Substitutions in a minibinder against a Bacteroidota HIT domain-containing protein

Target, a HIT domain-containing protein from Bacteroidota: MACPFCDKRVQDGFLSSENFVAIYNIAPVLPGHSLIIPKKHVESLFDFTDAEVAEFMVLGRKVAFLLTKALNTDAFDWAIQEKEAAGQSVPHVHMHVVPRKVGDLPNPGDWYQELEKSEVHIDSANRKKLNPEEMNSIVTMLRKKAAELNL

Starting minibinder: SKEEKYAKRFKKFLKKMLKKAEEEEGEHDEDNEDVAFLLKTSFTQYKRKGGKMLNLLKYLYINVKKALKEDNEYIKEVLKFLEEMIKEAEADQ

The predicted pose of the binder on its target:
Amino acid sequence: MACPFCDKRVQDGFLSSENFVAIYNIAPVLPGHSLIIPKKHVESLFDFTDAEVAEFMVLGRKVAFLLTKALNTDAFDWAIQEKEAAGQSVPHVHMHVVPRKVGDLPNPGDWYQELEKSEVHIDSANRKKLNPEEMNSIVTMLRKKAAELNL
Amino acid sequence: SKEEKYAKRFKKFLKKMLKKAEEEEGEHDEDNEDVAFLLKTSFTQYKRKGGKMLNLLKYLYINVKKALKEDNEYIKEVLKFLEEMIKEAEADQ
């Protein structure tokens, strides 16, 4: 299987629960843009049990808390794009969590257009990506912050 | 180019400040780490998306200044660096 979110190296993230992991986005639309994904290959929210939906949202709230503390803000957006028609480019459920600061974009809603552009280019060889050093540095810092917050 | 020279200077400073934040320094380690995280994530975004260093510097200055508490030499050093770079970049316009 060639699903990038099933790759164990990709799943080496900064916070986890029994069935989910939080990873830093390799092509973030804004600083802190992270993803929460199931460890198993699940393509639709409708295939989660109620318990898994609850676990997913609880981890999402923990990640939002971590990111807003790390960036000294109290604002974030999150989104799940269910299936290709909604803009999902990798057929594996992922929740975007995007911390927000006043003035980070011209308009508060502009983040969604940036998200759609990022999803369209996720597999492109021309997509600008964080290099491994940048990813490791950010993930290490987030792990330390999570430990400090007892998450 | 000027943007490349600014980016190299910022990268050098960032590397120094990341190392300082990793060192054992006592009670304000969390504040310093938060500022380091902001610098790192914002600079990596700038490199990936492109844009003007002056805009990045002004954004960082405002946010780092909000994090300043009394007697935090780490944060004061960051603010001094940002202020110096802003002055130089504005003069180059």
């Amino acid at each position: 299987m060639a699903c990038p979110f099933c790759d164990k190296r990709v799943q080496d993230g900064f916070l986890s629960s029994e069935n989910f992991v939080a990873i830093y986005n390799i092509a973030p639309v804004l600083p802190g843009h992270s993803l929460i994904i199931p460890k198993k290959h699940v393509e639709s929210l409708f295939d989660f049990t109620d318990a898994e939906v609850a676990e997913f949202m609880v981890l999402g709230r923990k990640v939002a808390f971590l990111l807003t503390k790390a960036l000294n803000t109290d604002a974030f957006d999150w989104a799940i794009q269910e299936k290709e028609a909604a803009g999902q480019s990798v057929p594996h459920v992922h929740m975007h969590v995007v911390p927000r600061k006043v003035g980070d974009l011209p308009n508060p809603g502009d983040w969604y257009q940036e998200l759609e552009k990022s999803e369209v280019h996720i597999d492109s060889a021309n997509r600008k990506k964080l290099n491994p050093e940048e990813m490791n540095s950010i993930v290490t810092m987030l792990r330390k912050k999570a430990a400090e917050l007892n998450l | 180019s000027k943007e490349e020279k600014y980016a190299k200077r910022f990268k050098k400073f960032l590397k120094k400040m990341l190392k300082k934040a990793e060192e054992e320094e006592g009670e304000h380690d969390e504040d310093n780490e938060d500022v380091a995280f902001l610098l790192k994530t914002s600079f990596t975004q700038y490199k990936r998306k492109g844009g003007k260093m002056l805009n990045l510097l002004k954004y960082l200055y405002i946010n780092v200044k909000k994090a300043l508490k009394e007697d935090n030499e780490y944060i004061k050093e960051v603010l001094k660096f940002l202020e110096e770079m802003i002055k130089e970049a504005e003069a180059d316009q």

Binding was never measured; all structures and effects described here are computational predictions.

(1) The Phe37Trp variant was predicted to bind far more weakly than its parent, the starting design. Binder Phe37, on the second helix, had occupied a hydrophobic pocket formed by target Ala70, Leu71, Ile138, Met141 and Leu142. With tryptophan, the binder could not be placed reliably on the target, possibly because the larger ring was hard to accommodate. Phe37 was retained.

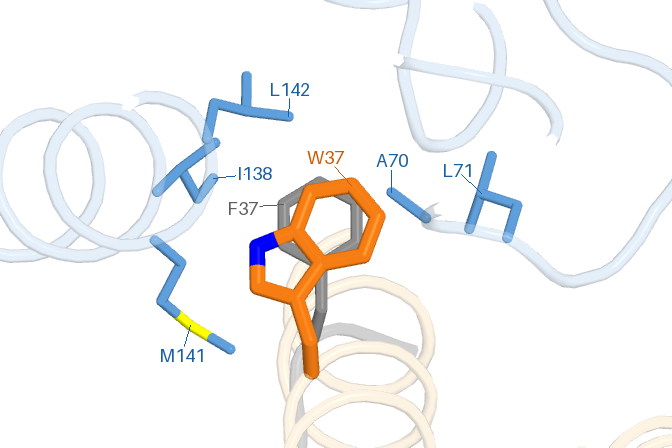
Phe37Trp, with the old side chain in gray, the new one in orange, and target Ala70, Leu71, Ile138, Met141 and Leu142 in blue. Dashes in these pictures mark polar contacts in a single prediction; the text goes by what most predictions agree on, which may be fewer bonds.

(2) When Arg48Ile was made, predicted binding went up. Arg48, further along the binder's second helix, had lain against target Ala27, Pro28 and Lys128 and hydrogen-bonded to their backbone. Isoleucine gave up those bonds and rested against Pro28, Lys128, Lys129 and Leu130, while binder Gln45 gained contact with target Val29. Nonpolar packing apparently suited these target loops better than a flexible, charged side chain. This variant became the parent.

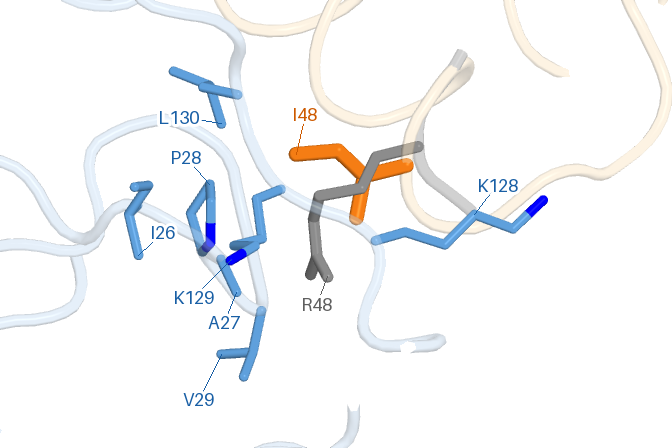
Arg48Ile beside target Ile26 to Val29 and Lys128 to Leu130.

(3) Phe37Trp, repeated with Ile48 in place, appeared to hurt modelled binding severely. The parent's phenyl ring sat among target Ala70, Leu71, Ile138, Met141 and Leu142, whereas the variant again gave no trustworthy arrangement of the complex. The improvement at binder position 48 did not compensate, and the substitution was discarded.

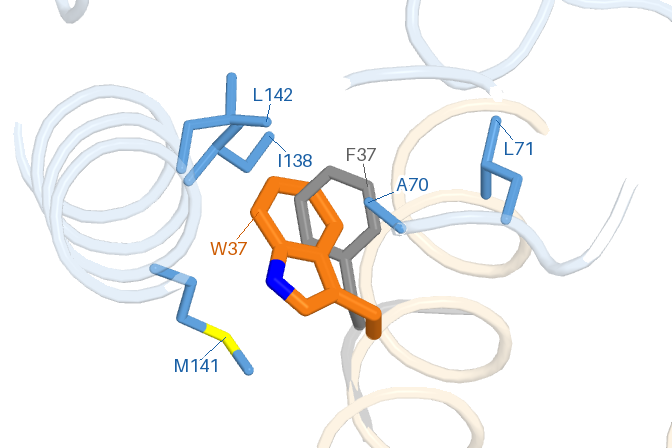
Phe37Trp with target Ala70, Leu71, Ile138, Met141 and Leu142.

(4) With Phe37Ile, the binder's engagement with the target was expected to be impaired. Isoleucine still touched target Ala70 and Met141 but no longer reached Leu71, Ile138 or Leu142. Hydrophobicity alone thus seemed insufficient, as a shorter, branched side chain probably left part of the pocket empty. The parent was unchanged.

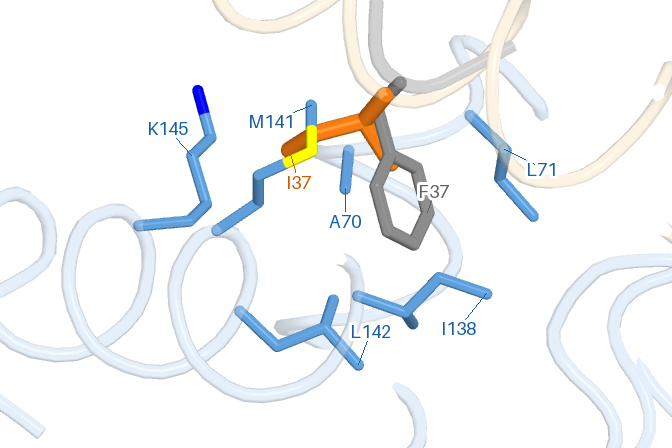
Phe37Ile with target Ala70, Leu71, Ile138, Met141, Leu142 and Lys145.

(5) Next to the parent, the Phe37Val variant was predicted to bind much worse. Of the target pocket that had surrounded phenylalanine, valine contacted only Met141. The decline from phenylalanine through isoleucine to valine was consistent with progressively poorer filling of the site. Phe37 was kept.

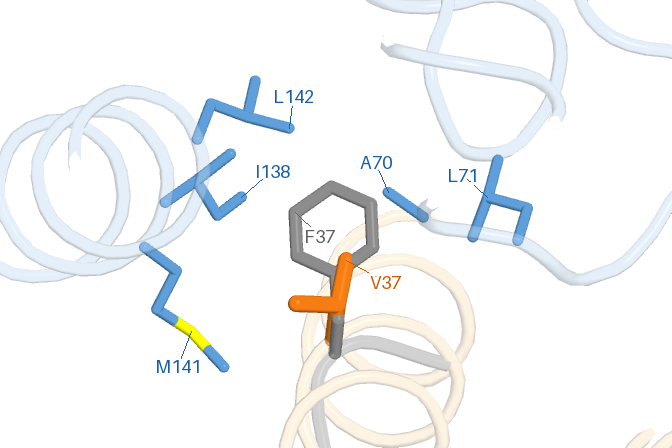
Phe37Val among target Ala70, Leu71, Ile138, Met141 and Leu142.

(6) On introducing Ile48Gln, computed binding fell sharply. Glutamine hydrogen-bonded to the backbone of target Lys128 and stayed against Lys128 and Leu130, but lacked isoleucine's contacts with Pro28 and Lys129. Binder Thr44 picked up target Leu130, while binder Gln45 lost its packing against target Val29. The new bond seemingly did not repay the loss of nonpolar contact, and Ile48 remained.

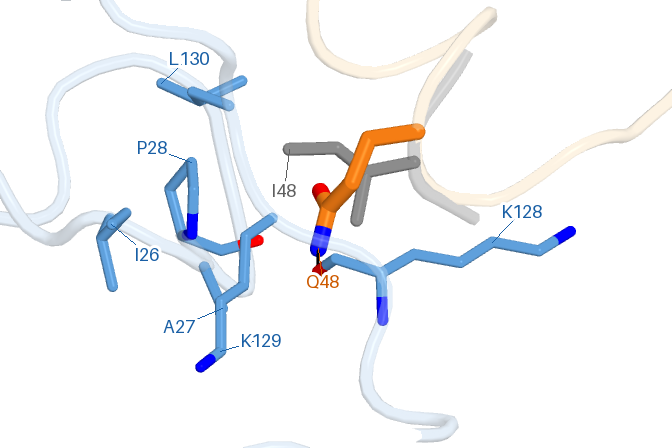
Ile48Gln beside target Ile26 to Pro28 and Lys128 to Leu130.

(7) Phe37Tyr seemed highly damaging to predicted binding. No dependable placement of the binder was obtained, so there were no new contacts to explain the result. Tyrosine differs from phenylalanine only by a hydroxyl, which may have been costly to fit and desolvate among nonpolar target residues such as Leu71, Ile138 and Leu142. The substitution was not carried forward.

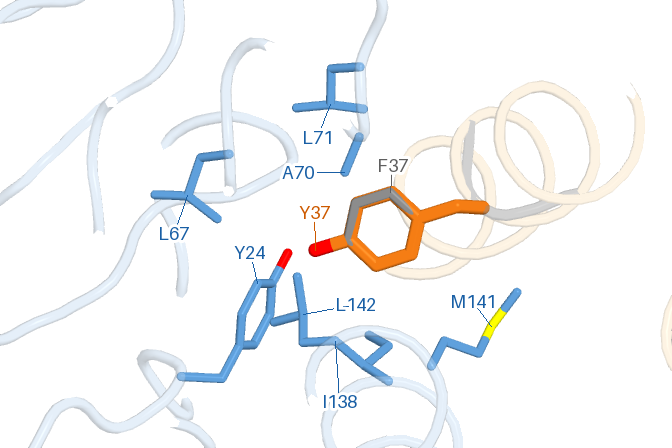
Phe37Tyr, laid onto the parent's pose, with target Tyr24, Leu67, Ala70, Leu71, Ile138, Met141 and Leu142.

(8) When the binder took on Gln45Val, its predicted engagement was greatly enhanced. Gln45, on the second helix, had hydrogen-bonded to the backbone of target Pro28 and Val29 and lain along the loop from Pro28 to Pro31. Valine kept contact with Pro28, Leu30 and Pro31 without those bonds. Elsewhere, binder Lys49 gained a hydrogen bond to the target's Val29 backbone and binder Tyr59 met target Gly103, although binder Phe37 lost touch with target Ile138. A compact hydrophobic residue plausibly matched this nonpolar loop and let its neighbours settle. This variant became the parent.

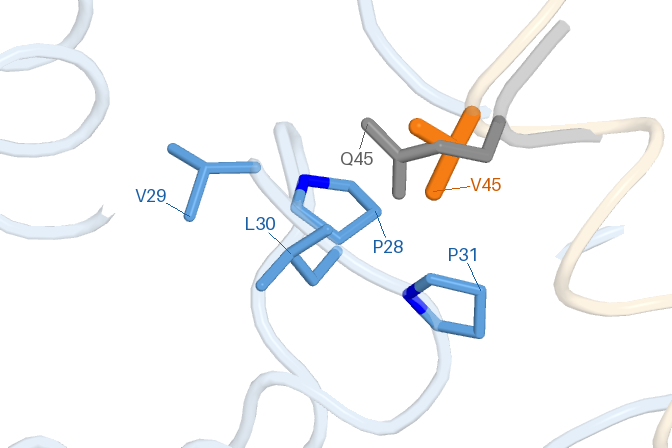
Gln45Val with target Pro28, Val29, Leu30 and Pro31.

(9) Relative to the new parent, the Ile48Glu variant was computed to bind far worse. Isoleucine here contacted target Ala27, Pro28 and Lys128 to Leu130, of which glutamate kept only Ala27 and Lys128. The salt bridge from binder Lys40 to target Glu133 also disappeared, as did the contact of binder Thr44 with target Glu134. Despite the nearby target lysines, the carboxylate formed no salt bridge, suggesting that they served mainly as a packing surface. Ile48 was retained.

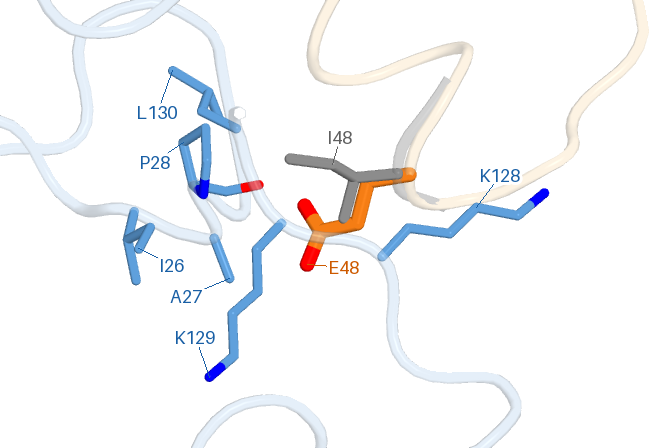
Ile48Glu with target Ile26 to Pro28 and Lys128 to Leu130.

(10) With the reversion Ile48Arg, predicted binding went down. Arginine lay against target Ala27, Pro28 and Lys128 and hydrogen-bonded to the Pro28 backbone, but missed Lys129 and Leu130. Binder Tyr59 also parted from target Gly103. The penalty was milder than for glutamate in the same parent, perhaps because arginine still covered Pro28. The parent stood.

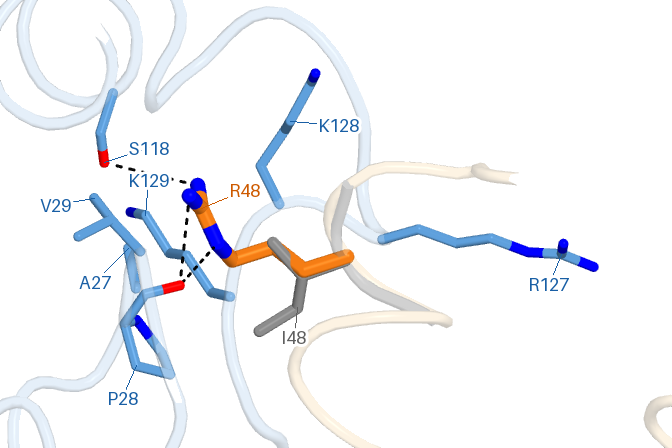
Ile48Arg with target Ala27 to Val29, Ser118 and Arg127 to Lys129.

(11) Glu30Asn appeared neutral for modelled binding. Glu30, early in the binder's second helix, had placed its negative charge close to that of target Glu148. Asparagine removed the like-charge pairing and only grazed Glu148. Any repulsion had probably been minor, as is common where solvent screens charges. The substitution was not adopted.

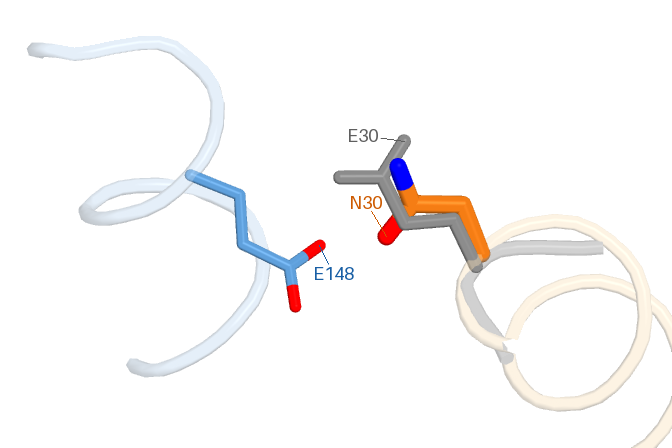
Glu30Asn beside target Glu148.

(12) With Glu30His, engagement with the target was predicted to be roughly preserved. Histidine rested against target Glu148 in place of the like-charge pairing, yet this brought no clear advantage. Together with the asparagine variant, it suggested that binder position 30 contributed little to the interface. Glu30 stayed.

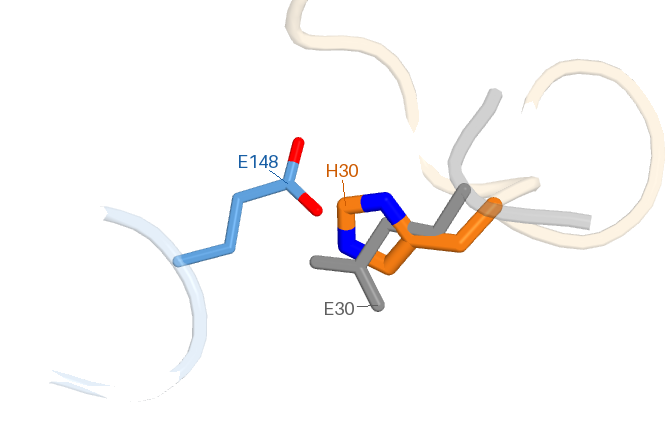
Glu30His beside target Glu148.

(13) Compared with the parent, the Lys40Leu variant was predicted to bind better. Lys40, one helical turn from binder Phe37, had formed a salt bridge with target Glu133 and touched Glu134 and Ile138. Leucine instead sat against target Ser137 and Ile138. Binder Phe37 regained target Ile138, binder Val45 reached target Val29, and binder Glu33 was no longer close to the like charge of target Glu148. Extending the hydrophobic patch seemed worth more than the salt bridge. This variant became the parent.

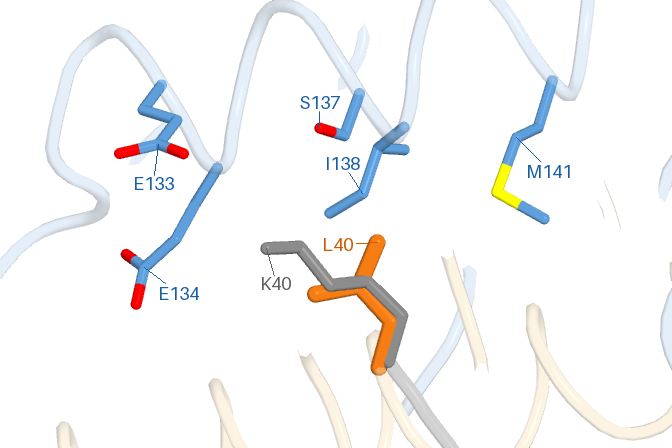
Lys40Leu with target Glu133, Glu134, Ser137, Ile138 and Met141.

(14) When Phe37Trp was made in this parent, computed binding decreased. This time tryptophan was placed in the pocket, contacting target Ala70, Leu71, Ile138, Met141 and Leu142 as phenylalanine had, and adding a hydrogen bond to the Ile138 backbone. The pocket contacts did not explain the loss, although binder Glu33 again approached the like-charged target Glu148. The penalty was smaller than before, possibly because Val45 and Leu40 helped to hold the complex together, but their contributions were not separated. Phe37 was kept.

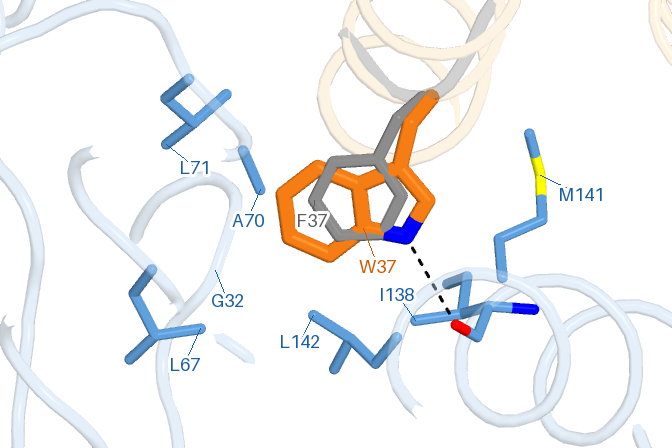
Phe37Trp with target Gly32, Leu67, Ala70, Leu71, Ile138, Met141 and Leu142.

(15) Ile48Glu, repeated with Leu40 present, seemed to hurt predicted binding. Glutamate now formed a salt bridge with target Arg127 and still touched Lys128, but gave up isoleucine's contacts with Ala27, Pro28 and Lys129. Binder Tyr59 also lost target Gly103. The ion pair may have softened the penalty relative to the earlier glutamate variant, but apparently could not replace the packing. Ile48 was retained.

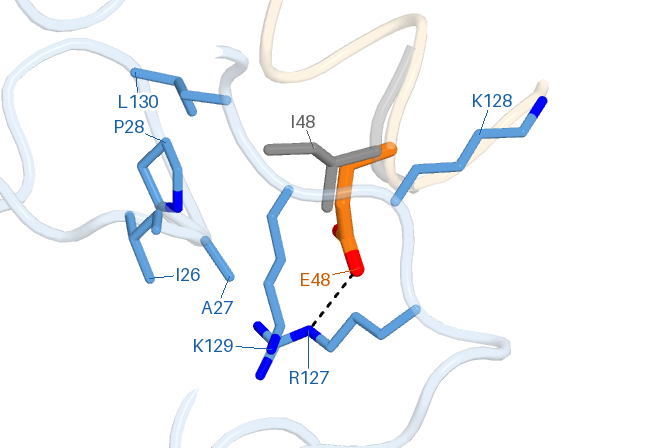
Ile48Glu with target Ile26 to Pro28 and Arg127 to Leu130.

The best design carried Lys40Leu, Gln45Val and Arg48Ile. Its interface was modelled with confidence, and it was predicted to bind far better than the starting minibinder.

Final sequence: SKEEKYAKRFKKFLKKMLKKAEEEEGEHDEDNEDVAFLLLTSFTVYKIKGGKMLNLLKYLYINVKKALKEDNEYIKEVLKFLEEMIKEAEADQ

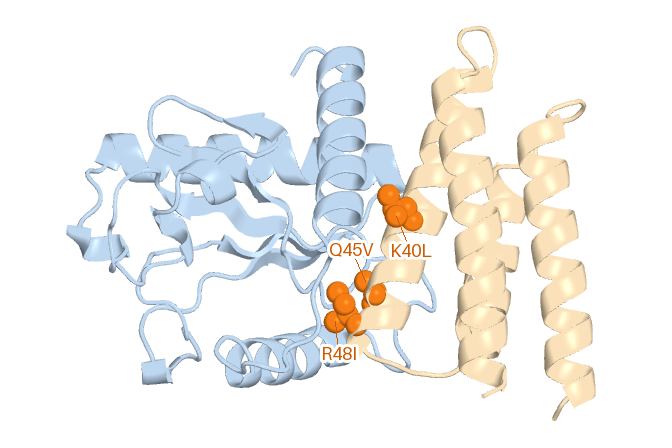
The final complex, with the target in pale blue, the binder in pale orange, and the side chains introduced by Lys40Leu, Gln45Val and Arg48Ile as orange spheres.

Overall, the predictions favored a binder helix with a well-fitted hydrophobic face and polar residues around it. In the final model, binder Glu33, Asp34, Lys47 and Lys49 formed salt bridges with target Lys144, Lys145, Glu134 and Glu114, respectively, although their importance was not tested. Removing the like charge at binder position 30 made little difference.

Binder positions 37, 40, 45 and 48 appeared to carry the interface. The predictions favored phenylalanine at 37 to fill the pocket between the target helices bearing Leu71 and Leu142, and leucine at 40 to cover target Ile138. They also favored a small nonpolar residue, valine, at 45 against the target loop from Pro28 to Pro31, and isoleucine at 48 to span target Pro28 and Lys129. They disfavored smaller aliphatic residues, tryptophan and tyrosine at 37, as well as the polar or charged residues examined at 40, 45 and 48, even where these offered a hydrogen bond or a salt bridge.